Side-chain changes in a minibinder against the UPF0122 protein GXY10_01410

The surface covered by the binder on UPF0122 protein GXY10_01410, from Bacillota, was largely helical, with leucines and isoleucines bordered by charged residues. The binder had 69 residues and three helices. All structures and binding effects described here were computed and would need confirmation by experiment.

Target sequence: MNKLDKLEISLLNDYYGSLLTVYQADLIRLYYDDDLSLSEIADIKNITRQAALDVINRGTLKLKEFESKLHLAVKSQSIRKEIQVLMASCDIETSKKLENILRIVDEL

Starting binder sequence: SPPRGDESIEEYQERIKGIIQRAQAAAAETLESDALAYEVGAILGDPEEFPELPEFFERAMREVAARRQ

Each round altered binder residues in the working design, the best so far, and was compared with it.

Round 1 tested P3L/A27Y. The backbone of loop residue P3 had hydrogen-bonded to target S18, and A27, in the first helix, had grazed target I101. For this variant, predicted binding deteriorated sharply. No reliable complex emerged. Lost loop rigidity or crowding by the tyrosine could have been responsible.

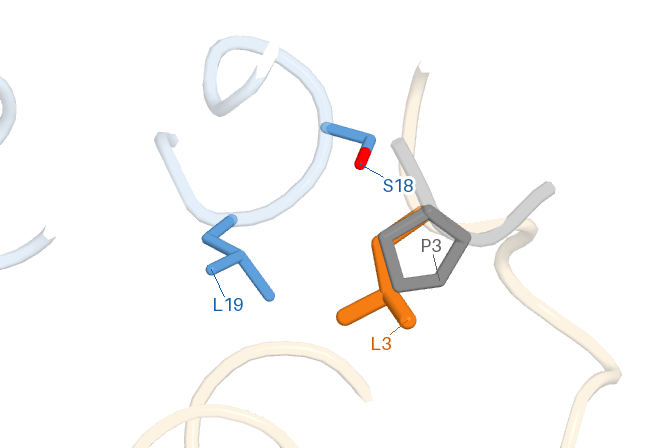
P3L beside target S18 and L19, with the old side chain gray, the new one orange and target residues blue. The close-ups each come from a single predicted structure, whose polar contacts are dashed; the text counts only contacts that most of the models share.

Round 2 tested I16A/L31K/E32R. I16, in the first helix, had rested on target L108. In the following loop, L31 had contacted target L98 and I101, and E32 had formed a salt bridge with target K97. Predicted recognition of the target was much poorer, and the binder could not be placed reliably. The changes plausibly removed hydrophobic contact while putting positive charges beside a lysine.

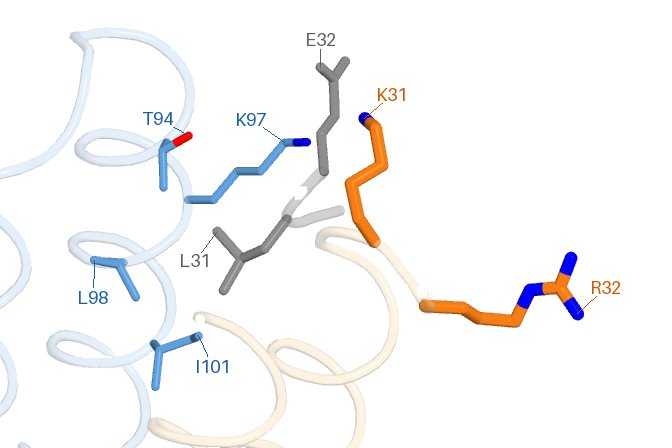
L31K/E32R with target T94, K97, L98 and I101.

Round 3 tested R4G/A26L/P47H. Loop residues R4 and P47 had made no lasting target contact, and A26, in the first helix, had brushed target I101 and I104. This sequence was predicted to bind more tightly and became the working design. L26 lay against target N100, I101 and I104, and H47 against target I79. Binder D6 gained backbone hydrogen bonds to target S18 and L20, while binder S1 lost its contacts with the target's C-terminus. Fuller hydrophobic coverage may have helped, although no single change could be credited.

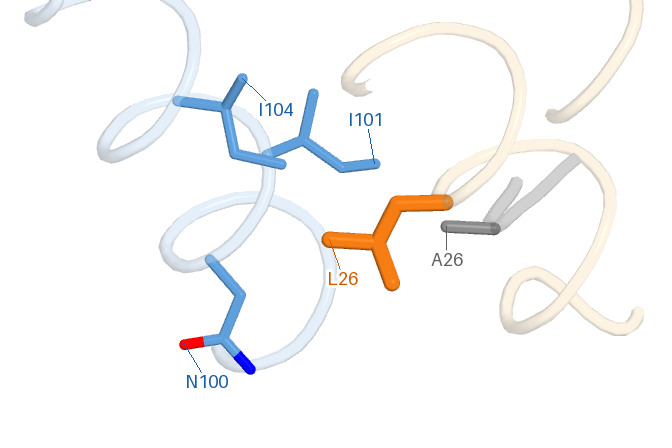
A26L with target N100, I101 and I104.

Round 4 tested G4L/L26A/H47Y, altering the glycine that skimmed target G17, V22 and A25 and both new packing residues. The variant was computed to be neither a clearly stronger nor a weaker binder and was set aside. L4 made only marginal contact and A26 little more, whereas Y47 reached target L72, S76, I79 and L108. A gain at one site may have offset a loss at another.

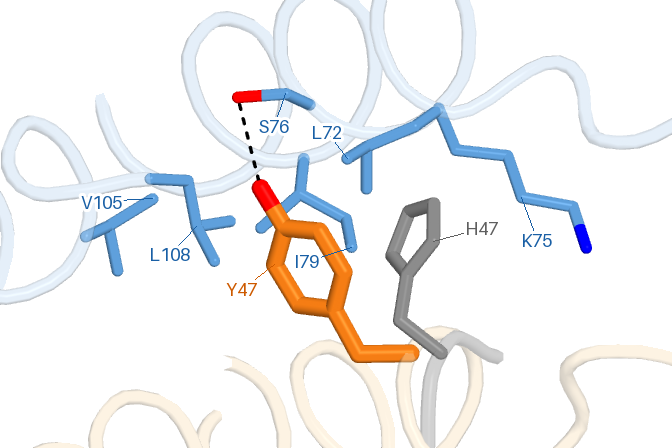
H47Y with target L72, K75, S76, I79, V105 and L108.

Round 5 tested L36Y/F57V. L36, in the second helix, had lightly touched target L86, C90 and T94, and F57, in the third, had covered target L19 and L70. The pair reduced predicted affinity and was dropped. Y36 settled against target C90 and T94, but V57 reached only target L70. The lost aromatic bulk may have outweighed the added contact.

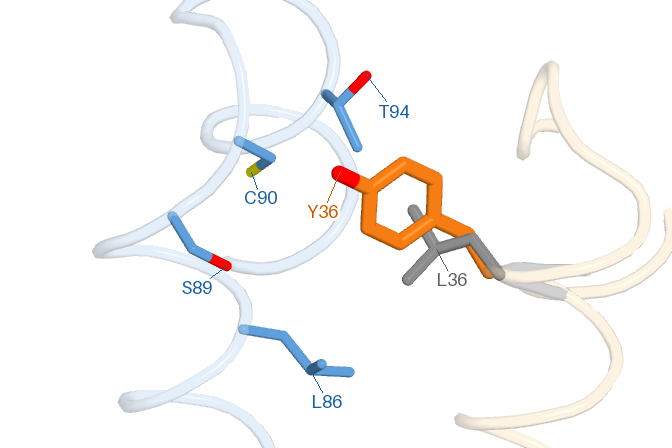
L36Y with target L86, S89, C90 and T94.

Round 6 tested D6G/L31I. Besides its backbone bonds, D6 had contacted target T21 and V22, and L31 had spanned target K97, L98 and I101. Predicted binding persisted essentially unchanged, and neither change was kept. G6 retained the bonds to target S18 and L20, which required no side chain. I31 touched only target I101, which binder A27 now also contacted, apparently preserving enough nonpolar coverage.

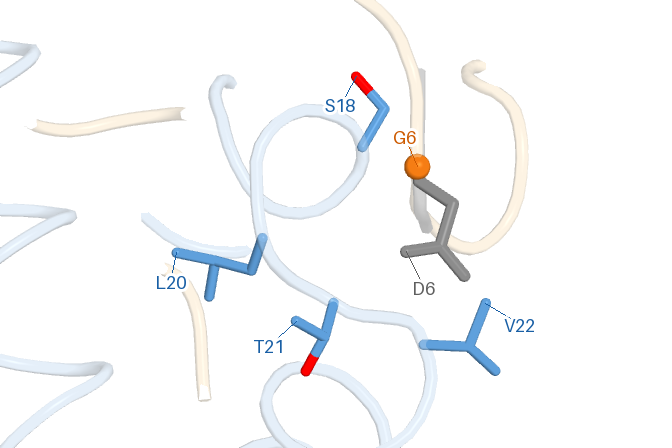
D6G with target S18, L20, T21 and V22.

Round 7 tested H47P, reverting the loop residue that lay against target I79. Recognition was intact in the prediction, and the working design stayed as it was. P47 made no persistent contact, suggesting that the histidine had contributed little to the gain in round 3.

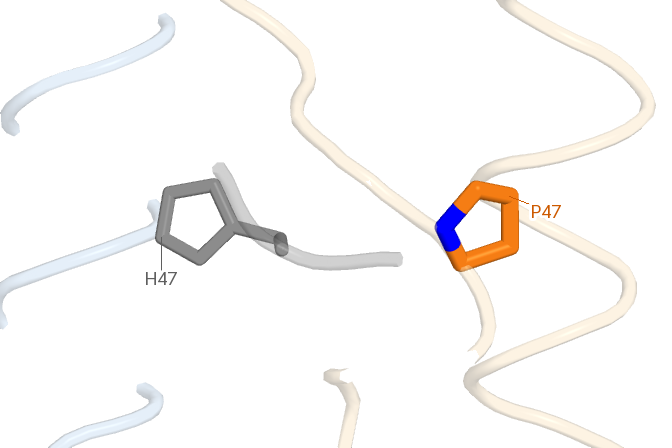
H47P, with the old binder laid onto the new pose and no target residue close enough to draw.

Round 8 tested P3G/I19F/L44A. P3 had contacted target S18, I19 in the first helix had lain among target I104, E107 and L108, and L44 in the second had met target I79. The sequence was expected to bind far more loosely, and it gave no dependable binding arrangement. A crowded phenylalanine, a cavity left by alanine or a more flexible loop could each have contributed.

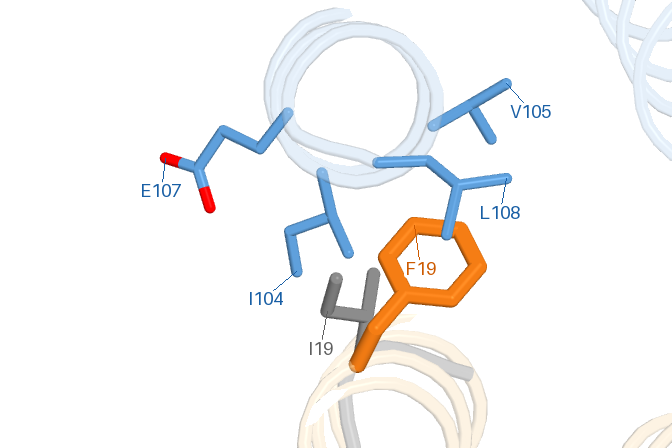
I19F with target I104, V105, E107 and L108.

Round 9 tested L31E/I43L. L31 had covered target K97, L98 and I101, and I43, in the second helix, had contacted target I79 and E82. The variant was the weaker predicted binder and was discarded. E31 lost steady contact, L43 kept only target I79, and the backbone bond from binder T30 to target K97 disappeared. A carboxylate probably suited the hydrophobic patch poorly, though its effect was not isolated.

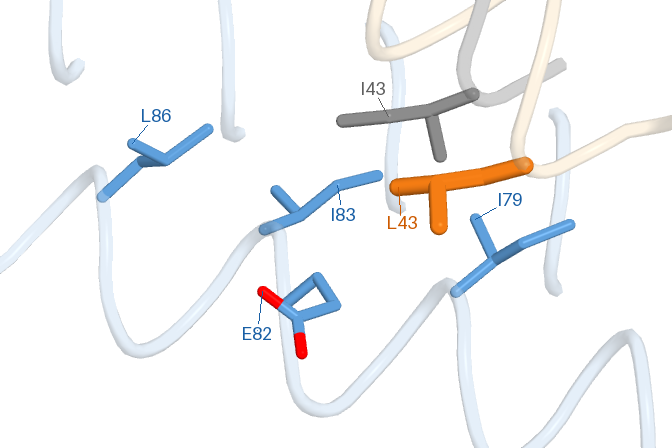
I43L with target I79, E82, I83 and L86.

Round 10 tested E7P. This loop glutamate had packed against target S18 and hydrogen-bonded to it, including through the backbone. The change enhanced predicted affinity and was carried forward. P7 made no steady contact, and binder D6 lost its bonds to target S18 and L20. However, binder I9 now met target F66, and binder Y12 met target L70 and L72. Proline, which lacks an amide hydrogen, may have shifted the loop so that polar contacts were exchanged for hydrophobic ones.

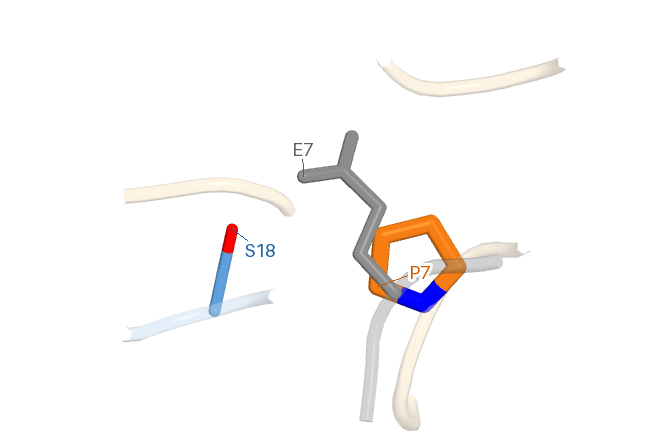
E7P with target S18.

Round 11 tested Y12R/E39D/I43K. Y12, in the first helix, had hydrogen-bonded to the backbone of target Y15 and nestled among target Y16, L19, L70 and L72. In the second helix, E39 had contacted target L86, and I43 target I79 and E82. Modelled binding deteriorated greatly, leaving no credible complex. Placing two positive charges on largely hydrophobic sites was a likely cause.

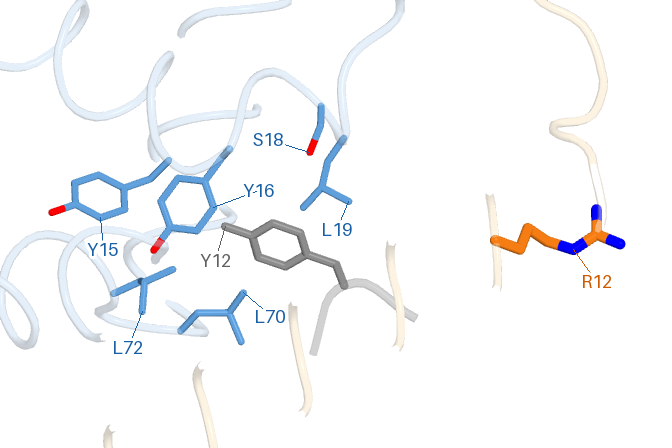
Y12R, with the variant laid onto the earlier design's pose, beside target Y15, Y16, S18, L19, L70 and L72.

Round 12 tested I16V, shortening a side chain that contacted target L72 and L108. Predicted recognition was preserved, and the change was not adopted. V16 kept both contacts, so a slightly smaller branched residue appeared sufficient.

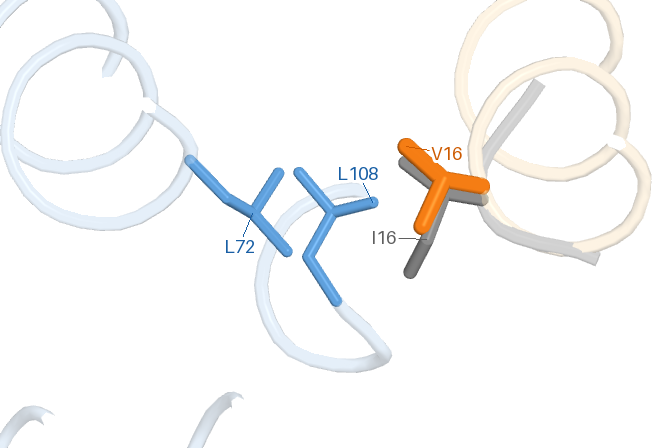
I16V with target L72 and L108.

Round 13 tested L26D at the leucine lying on target N100, I101 and I104. This sequence bound more loosely in the model, and leucine was retained. D26 still touched both isoleucines but lost target N100. Since alanine had been tolerated alongside other changes in round 4, the cost probably came more from charge against a nonpolar surface than from reduced size.

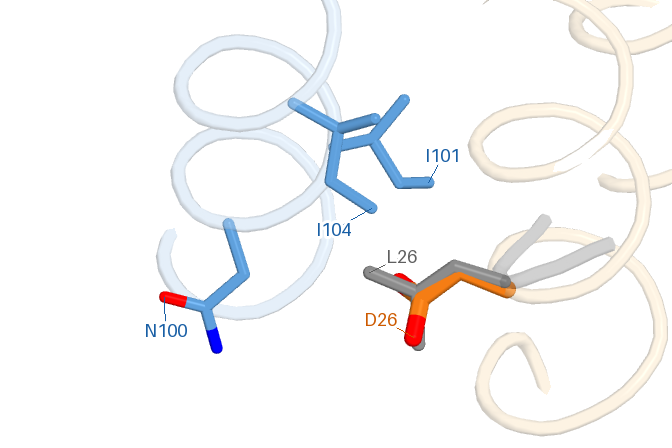
L26D with target N100, I101 and I104.

Round 14 tested D6G/T30I. D6 by then had no stable target contact, and T30, ending the first helix, had bonded through its backbone to target K97. The variant was predicted to be about as strong a binder as the working design, which was kept. G6 grazed target S18. I30 preserved the bond and packed against target K97 and I101, but binder L31 lost target K97, perhaps cancelling any benefit.

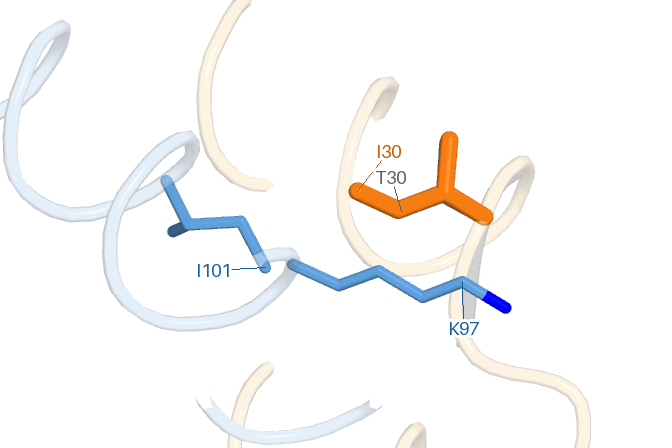
T30I with target K97 and I101.

Round 15 tested L36D/D46S/E49S. L36 had skirted target L86, C90 and T94. D46, in the second helix, had formed a salt bridge and a backbone hydrogen bond with target K75, and loop residue E49 had lain against target K69 and L70. Together the changes greatly reduced computed affinity and were rejected. D36 only brushed target T94, S46 hydrogen-bonded to target K75, and S49 grazed target K69. Removing acids near these lysines, or introducing one near target L86, may explain the loss.

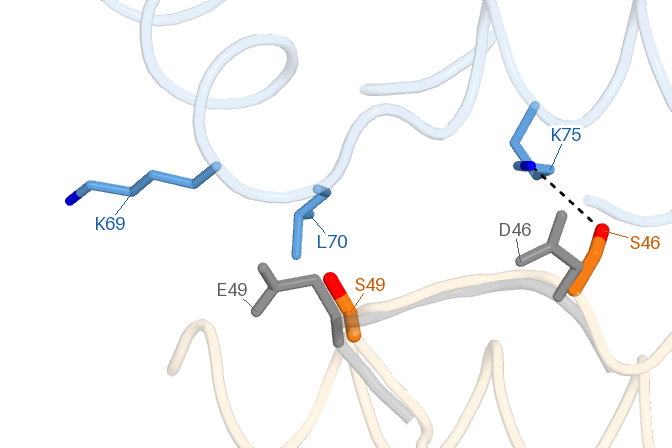
D46S/E49S with target K69, L70 and K75.

Round 16 tested P7E/E48F at two loop positions that had lacked steady target contact. Predicted binding improved, and both changes were kept. F48 packed against target L72, K75 and I79. E7 regained target S18 and binder D6 recovered its backbone bonds, while binder I9 lost target F66. Because this sequence differed from the round 3 design only by E48F, the advantage over that design was attributable to phenylalanine, which probably covered nonpolar surface that glutamate had left unused.

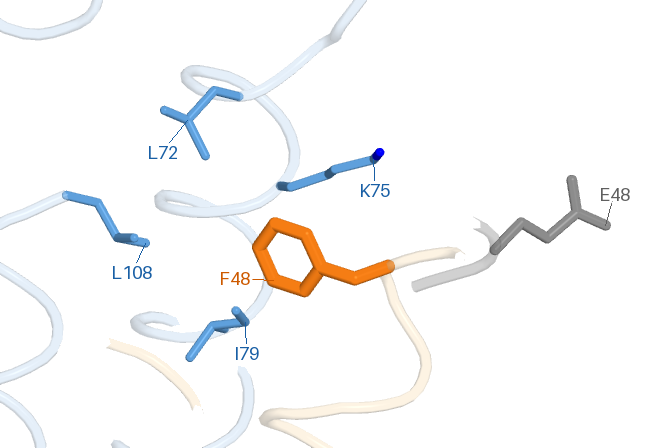
E48F, with the old binder laid onto the new pose, beside target L72, K75, I79 and L108.

The round 16 design was the best overall. It carried R4G/A26L/P47H/E48F relative to the start, had a confidently modelled interface and was predicted to bind far better.

Final binder sequence: SPPGGDESIEEYQERIKGIIQRAQALAAETLESDALAYEVGAILGDHFEFPELPEFFERAMREVAARRQ

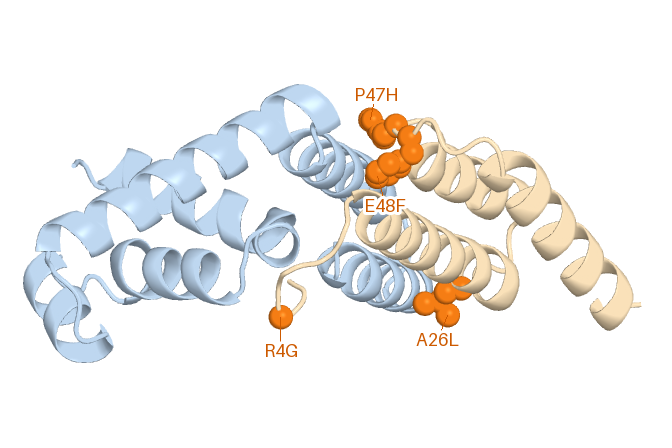
The whole final complex, with the target pale blue, the binder pale orange and side chains differing from the start as orange spheres.

Overall, the predictions favored hydrophobic coverage of the target's helices. Binder L26 and F48 had the most direct support, the former on target I101 and I104 and the latter on target L72, K75 and I79. Isoleucine or valine served at binder position 16. Variants that combined several changes also pointed, less certainly, to keeping aromatic Y12 and F57 and aliphatic I19, L31 and I43 in the binder. Around this core, the favored designs had binder acids E32 and D46 near target K97 and K75, and binder R22 paired with target E107. Binder positions 4, 6, 30 and 47 appeared tolerant. The predictions disfavored an acid at position 26 and, more tentatively, charges at positions 12, 31, 36 and 43, extra bulk at 19 and 27, and loss of the acids facing the target's lysines.